# Nanobody swaps against an acyl carrier protein

The target was the acyl carrier protein of Nonomuraea longispora.

Target sequence: MNQTAERMSDIREIVAEVLELSPEEISESGDFIEEYGADSMSAIEILAGLDRHFDIEIPQEHLAQMRNLREVYAVVAREASWEV

Starting nanobody (both chains numbered sequentially): QVQLQESGGGLVQAGGSLRLSCAASGNIPIILGMGWYRQAPGKERELVASINIFGGIKYADSVKGRFTISRDNAKNTVYLQMNSLKPEDTAVYYCAAFVNTSEGGSFDWDNFGYYWGQGTQVTVSS

The two are predicted to dock like this:
Amino acid sequence: MNQTAERMSDIREIVAEVLELSPEEISESGDFIEEYGADSMSAIEILAGLDRHFDIEIPQEHLAQMRNLREVYAVVAREASWEV
Amino acid sequence: QVQLQESGGGLVQAGGSLRLSCAASGNIPIILGMGWYRQAPGKERELVASINIFGGIKYADSVKGRFTISRDNAKNTVYLQMNSLKPEDTAVYYCAAFVNTSEGGSFDWDNFGYYWGQGTQVTVSS
């Protein structure tokens, strides 16, 4: 499994735990509100879990960009300074 | 419809301490985080410290080790303990509350925002 796949898998598991879903239930492009019923508490809880797991500080202003797994990956990668 | 009231600002000599407090009142949605921003004349507003509803804390590099943010969840109140104050800390300090204004139904990604206090002046003389 390449590094991108491992990082996405970690993100998926964090999100799945907050949303009370199995990782397999979450698509990369599925909007957390429309598909899974996320609320504002879930959104901030996801951010907090990502901060802890990756040892980063995601600005709260980025929450509006964290709508699905693909967008979450992009935000985390930018904040963690991952190389493409 | 959140009102934020800051207190504790004032004039202090370099090396001194101040403690700011900010109480939220009114029709309070779920507050996802609270914090302090500051703005000196001719400068952009900058984050000083924030604490989110899950206890995550952030500080500006310029205040790390000198300032401590804390929150009393029961009172919707946030505090900023400012130690070892320097003249460059002189600014108006604003309390901020981070919310999503679409609470009460499906939340909307585009409605994250801040409520702001009126600001309290902190002046550090040499």

All structures and binding effects described here were computed rather than measured.

## F107L and F112Y

The first mutant changed the binder's CDR3: F to L at position 107 and F to Y at position 112. F107 had rested against target I33, A38, D39, S40 and A43, and F112 against target L63 and A64. As a result of these swaps, much predicted affinity was lost. No reliable binding pose emerged, and neither swap could be blamed individually. The starting design remained the parent, the best design so far.

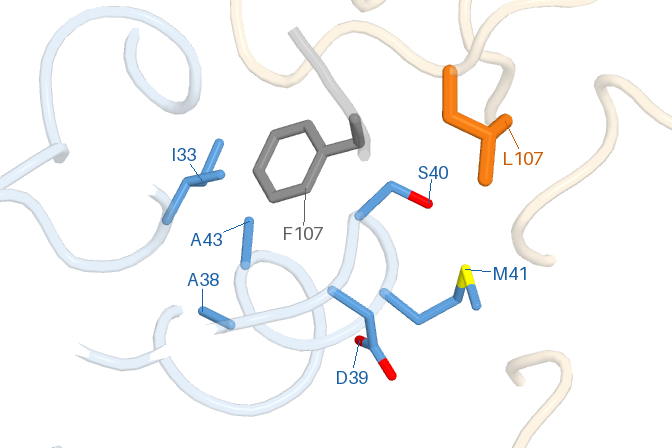
F107L near target I33, D39 and S40, with the old side chain gray, the new one orange and target residues blue. Throughout, dashed lines are the polar contacts of just the one model drawn; only those that persist from model to model count as bonds in the text.

## F112L

F to L at position 112 replaced the ring lying on target L63 and A64. Computationally, this mutant bound very unfavorably compared with the parent, and it was dropped. Its placement was uncertain, suggesting that the smaller leucine could not substitute in these surroundings.

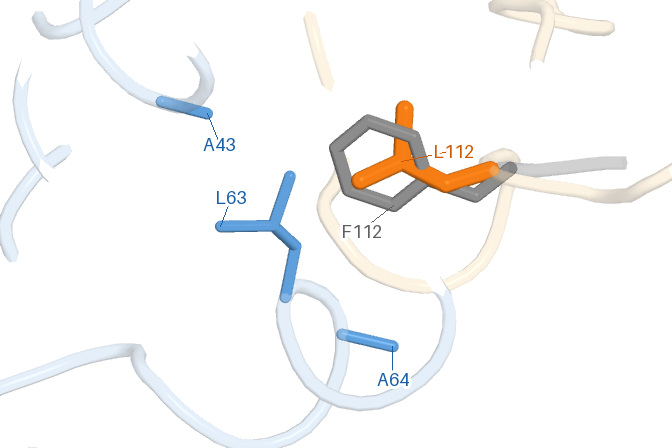
F112L beside target A43, L63 and A64.

## F112M

F to M at position 112 put a flexible chain in place of the same ring. This sharply lowered predicted affinity, so the parent stayed. Again the model found no dependable pose; hydrophobicity alone seemed insufficient here.

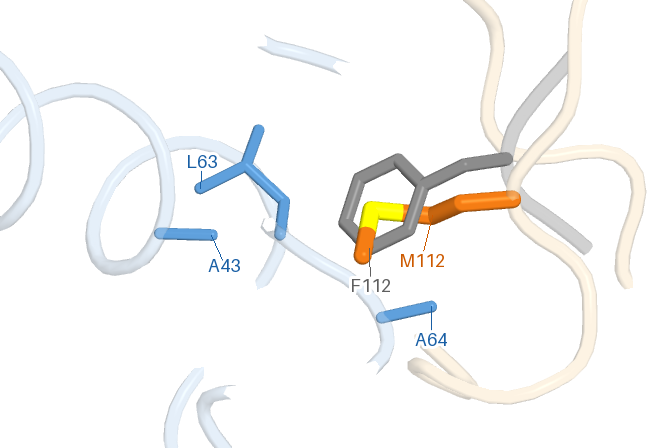
F112M beside target A43, L63 and A64.

## K58Y and W109M

This mutant combined K to Y at position 58 with W to M at position 109. Binder K58 had touched target E57 and hydrogen-bonded to the target's I58 backbone. W109 had hydrogen-bonded to target D31 and nestled among F32, I33, L63, A64, M66 and R67. Adding these swaps was expected to make binding much weaker, and neither was kept. No convincing complex formed. Methionine lacks tryptophan's broad ring and NH donor, a plausible cause, though the lysine was gone too.

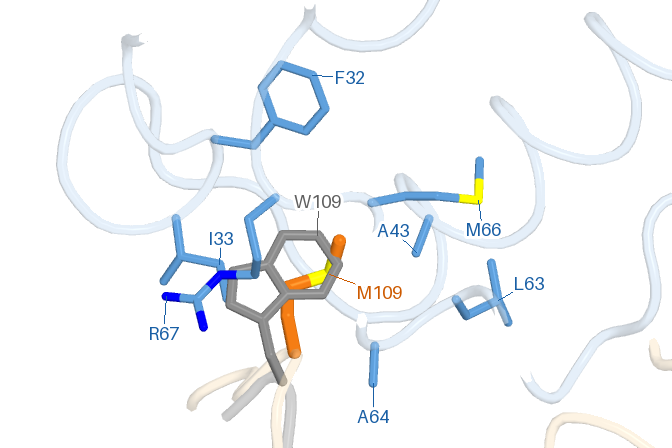
W109M among target F32, I33, L63, M66 and R67.

## N100D

N to D at position 100 altered a CDR3 residue that only grazed target S40. The mutant was predicted to engage the target more tightly than the parent did, and became the new parent. D100 sat against target S40 and hydrogen-bonded to it, probably because a carboxylate accepts a hydrogen bond more strongly than an amide. This apparently outweighed F107 losing touch with target A38 and A43, and W109 with target A64.

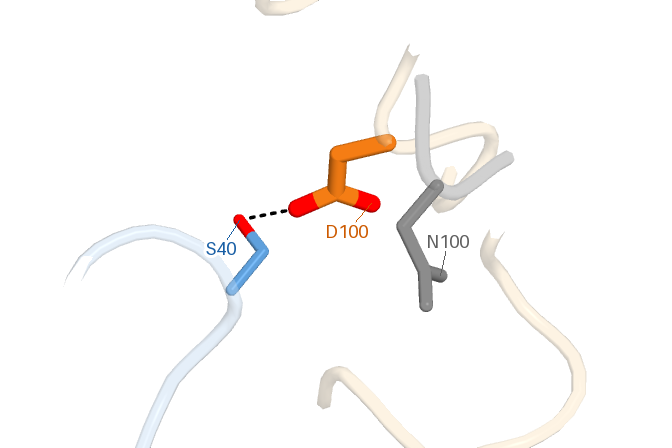
N100D next to target S40.

## D100N and G113D

D to N at position 100 removed the carboxylate bonded to target S40, while G to D at position 113 changed a residue with no lasting target contact. Compared with the parent, the pair produced far looser predicted binding and was discarded. The pose became unreliable. Since the starting design had docked with N100, the aspartate at 113 probably contributed, perhaps by straining the loop or repelling this acidic target.

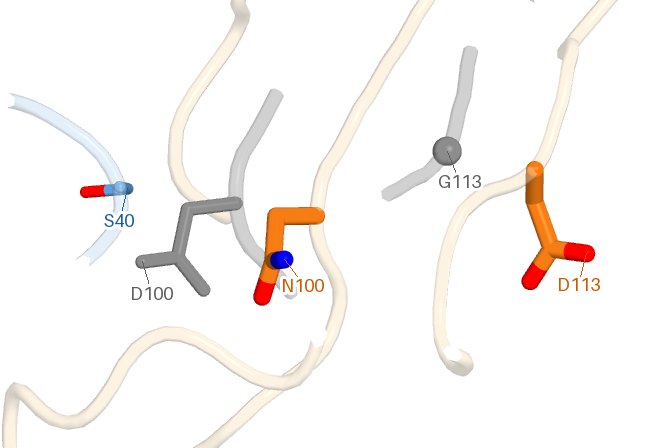
D100N and G113D, with target S40.

## F107D

F to D at position 107 exchanged the ring covering target I33, D39 and S40 for an acid. As a result, predicted affinity fell steeply, and the parent was retained. The binder had no clear placement. Aspartate likely covered target I33 poorly and brought a like charge near target D39.

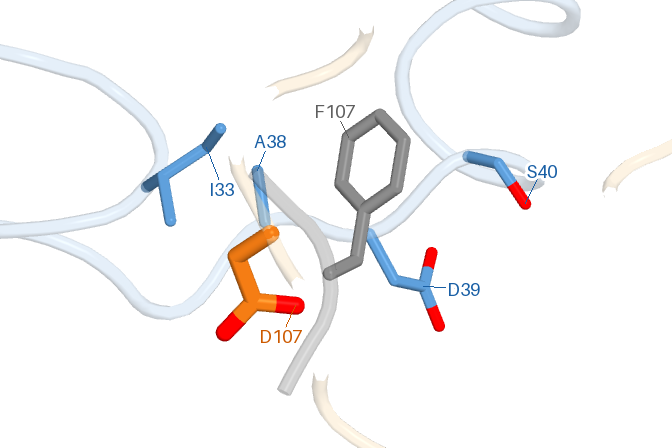
F107D near target I33, D39 and S40.

## I30V and D100G

This mutant paired I to V at position 30 with D to G at position 100. Binder I30 had only brushed target S40 and M41, whereas D100 hydrogen-bonded to S40. Computationally, the mutant bound far less favorably than the parent and was set aside. It gave no trustworthy pose. Losing that bond and loosening CDR3 with glycine seemed the likelier cause, but the swaps were not separated.

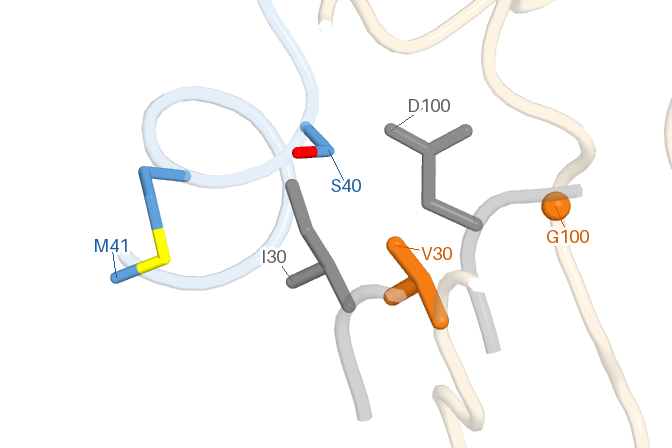
I30V and D100G near target S40 and M41.

## F54L and F112L

F to L at position 54, in CDR2, accompanied F to L at position 112. Binder F54 had lain on target I44 and E45, and F112 on target L63 and A64. The swaps lowered predicted affinity and were not kept. Both leucines preserved those contacts, and binder L32 additionally reached target I44. The contacts did not explain the decline, although smaller side chains may have buried less surface.

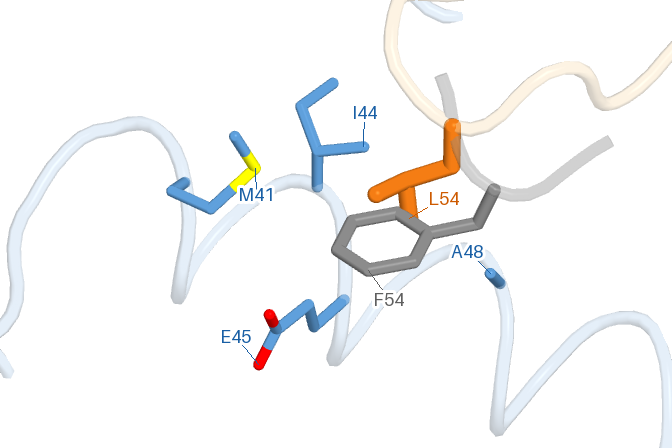
F54L by target M41, I44 and E45.

## F54H and F107K

Next came F to H at position 54 and F to K at position 107, replacing the rings on target I44 and E45 and on target I33, D39 and S40, respectively. Adding them was expected to weaken binding greatly, leaving the parent in place. No credible pose was found. Both swaps made hydrophobic contacts more polar, which lysine's possible attraction to target D39 apparently could not offset.

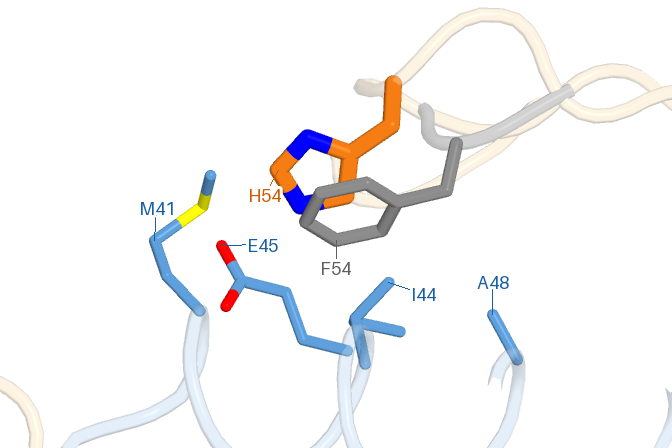
F54H by target M41, I44 and E45.

## F54W and W109L

F to W at position 54 enlarged the ring on target I44 and E45. W to L at position 109 shrank the residue bonded to target D31 and surrounded by F32, I33, L63, M66 and R67. This mutant was predicted to engage the target much less tightly than the parent, and was dropped. Its docking was unresolved. Leucine could not supply tryptophan's hydrogen bond, but crowding at 54 might also have mattered.

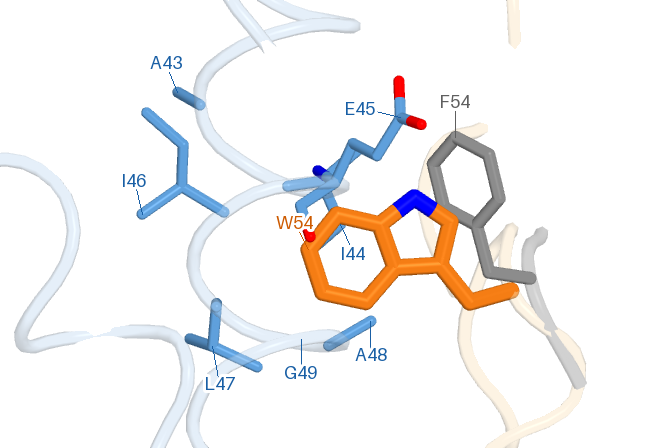
F54W laid onto the parent's pose, near target I44, E45 and A48.

## F98H and F107I

This mutant carried F to H at position 98 and F to I at position 107. Binder F98 had contacted target Q60 and L63, and F107 target I33, D39 and S40. Relative to the parent, the swaps produced much looser modelled binding and were rejected. With no firm pose, either histidine's polarity or isoleucine's branched shape could have been responsible.

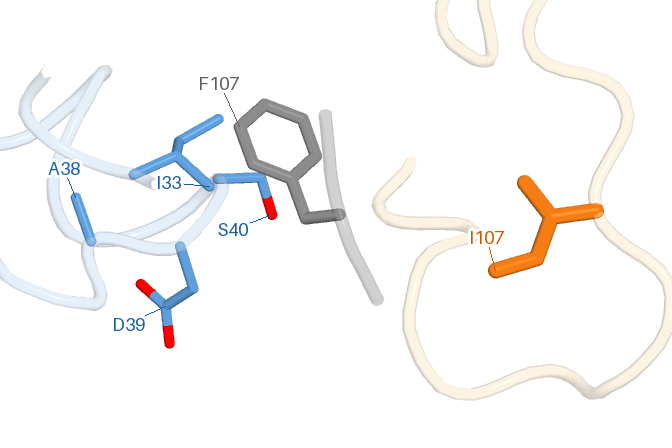
F107I laid onto the parent's pose, near target I33, D39 and S40.

## F54W and Y59P

F to W at position 54 was combined with Y to P at position 59. Binder F54 had leaned on target I44 and E45, while Y59 scarcely reached target E57. As a result of the pair, a great deal of predicted affinity was lost, and the parent stayed. The model could not place the binder with confidence. Proline may have distorted the strand leaving CDR2, or tryptophan may have fitted poorly.

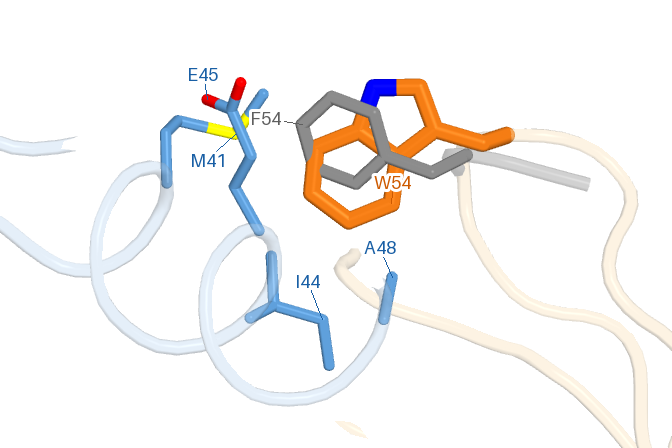
F54W by target M41, I44 and E45.

## G33S and F98L

G to S at position 33 added a side chain to a CDR1 residue with no persistent target contact. F to L at position 98 trimmed the residue on target Q60 and L63. Computationally, this mutant bound favorably compared with the parent and replaced it.

Binder S33 hydrogen-bonded to target Q60, and L98 kept the ring's contacts. Binder L47 gained contact with target E57, F54 with target M41, and F112 with target A43, while K58 lost its bond to the target's I58 backbone. The new hydroxyl and smaller neighbor may together have let the surfaces settle closer, but neither swap was tested alone.

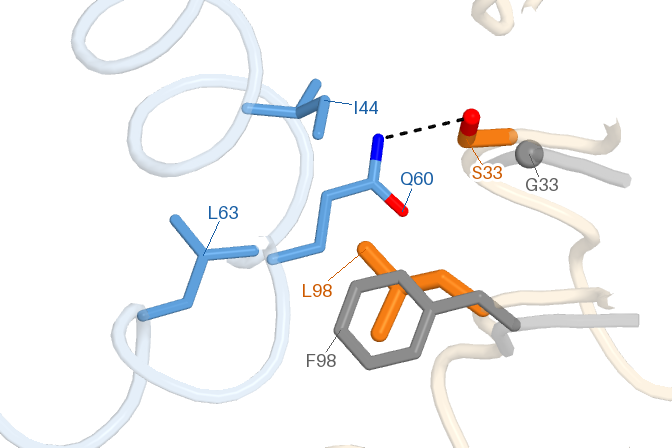
F98L and G33S near target I44, Q60 and L63.

## F107S and D108W

F to S at position 107 removed the ring on target I33, D39 and S40, and D to W at position 108 placed one where aspartate had skimmed target I33. This greatly lowered predicted affinity, so neither swap was retained. S107 touched only target D39, and W108 settled on target I33. W109 gained target A38, D39 and S42 but lost its bond to D31, and F112 left target A43. The relocated ring apparently could not preserve the loop's seating.

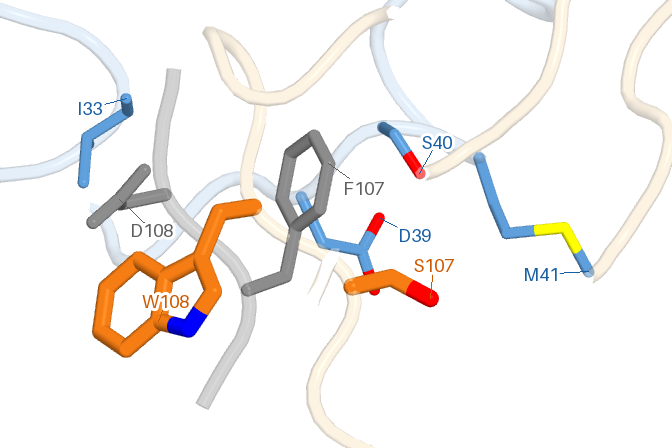
F107S and D108W near target I33, D39 and S40, with the old binder laid onto the new pose.

## N52L and F112L

N to L at position 52 joined F to L at position 112. Binder N52 had made only glancing contact with target I44 and A48; F112 had covered target A43, L63 and A64. Adding these swaps was expected to make binding tighter, and the mutant became the parent.

L52 packed against target I44, and L112 held target L63 and A64. Binder L32 picked up target M41 and W109 target A43, while F54 left target I44 and Y114 lost a bond to the target's Q60 backbone. Leucine plausibly suited the nonpolar I44 better than asparagine. Given the earlier mutants with L112, its acceptability probably depended on the surrounding swaps.

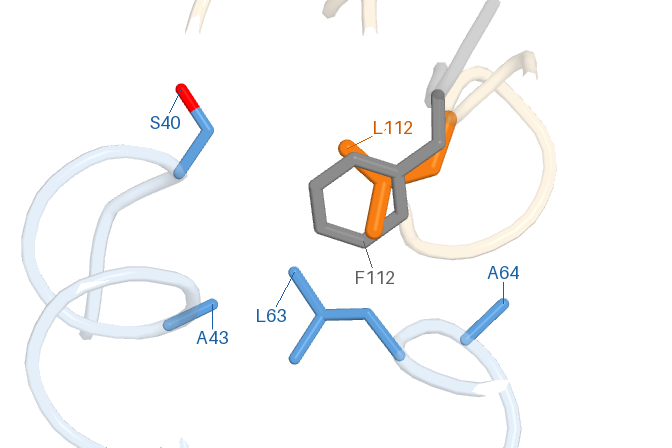
F112L beside target A43, L63 and A64.

## L52F and F107E

L to F at position 52 enlarged the residue on target I44, and F to E at position 107 put an acid in place of the ring on target I33, D39 and S40. The mutant was predicted to engage the target far less tightly than the parent and was discarded. F52 still met target I44, but E107 hardly reached target I33, and W109 lost its bond to target D31. This pointed toward the glutamate, echoing the aspartate result.

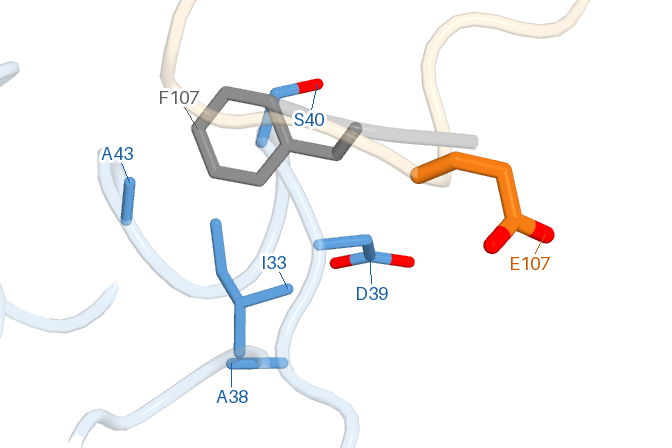
F107E near target I33, D39 and S40.

## L32I and L98I

This mutant had L to I at position 32 and L to I at position 98. Binder L32 had spanned target S40, M41 and I44, and L98 by now rested on target I44. Compared with the parent, the swaps produced far looser predicted binding and were not kept. I32 lost target M41, and I98 shifted to target Q60. F54 also lost target M41, although binder I53 gained it and K58 touched target E57. Branching nearer the backbone may have spoiled the fit.

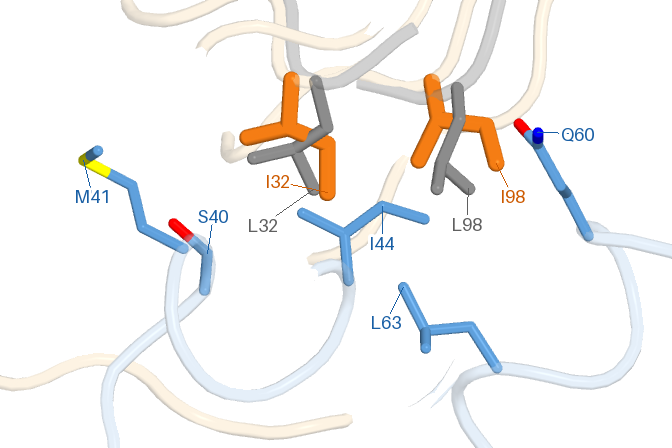
L32I and L98I near target S40, M41, I44 and Q60.

## The final design

The best design carried G33S, N52L, F98L, N100D and F112L. It was predicted to bind far better than the start, with a confidently modelled interface.

Final sequence: QVQLQESGGGLVQAGGSLRLSCAASGNIPIILSMGWYRQAPGKERELVASILIFGGIKYADSVKGRFTISRDNAKNTVYLQMNSLKPEDTAVYYCAALVDTSEGGSFDWDNLGYYWGQGTQVTVSS

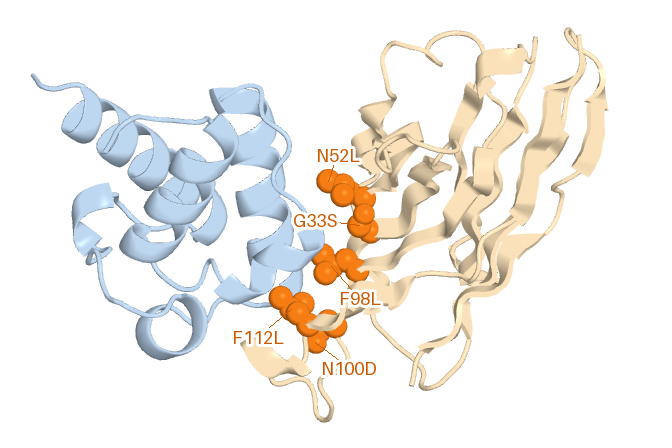
The whole final complex, with the target pale blue, the binder pale orange and side chains that differ from the start as orange spheres.

## What the target wants

The predictions favored a CDR3 anchored by aromatics: F107 over target I33, D39 and S40, and W109 among target F32, I33, A43, A64, M66 and R67, hydrogen-bonded to D31. Every mutant replacing either fared far worse, although most carried a second swap.

They also favored hydrophobic cover for target M41 and I44, supplied by binder L32, L52, F54 and L98. Target L63 and A64 accepted phenylalanine at binder position 112, or leucine in the final context.

The preferred polar partners were binder D100 for target S40 and binder S33 for target Q60. The final model also held salt bridges from binder D110 to target R67 and from binder K58 to target D51.

The predictions argued against small or charged residues at binder position 107, aliphatic residues at 109 and aspartate at 113. On evidence from paired swaps only, they also discouraged replacing F54 or using isoleucine at 32 and 98.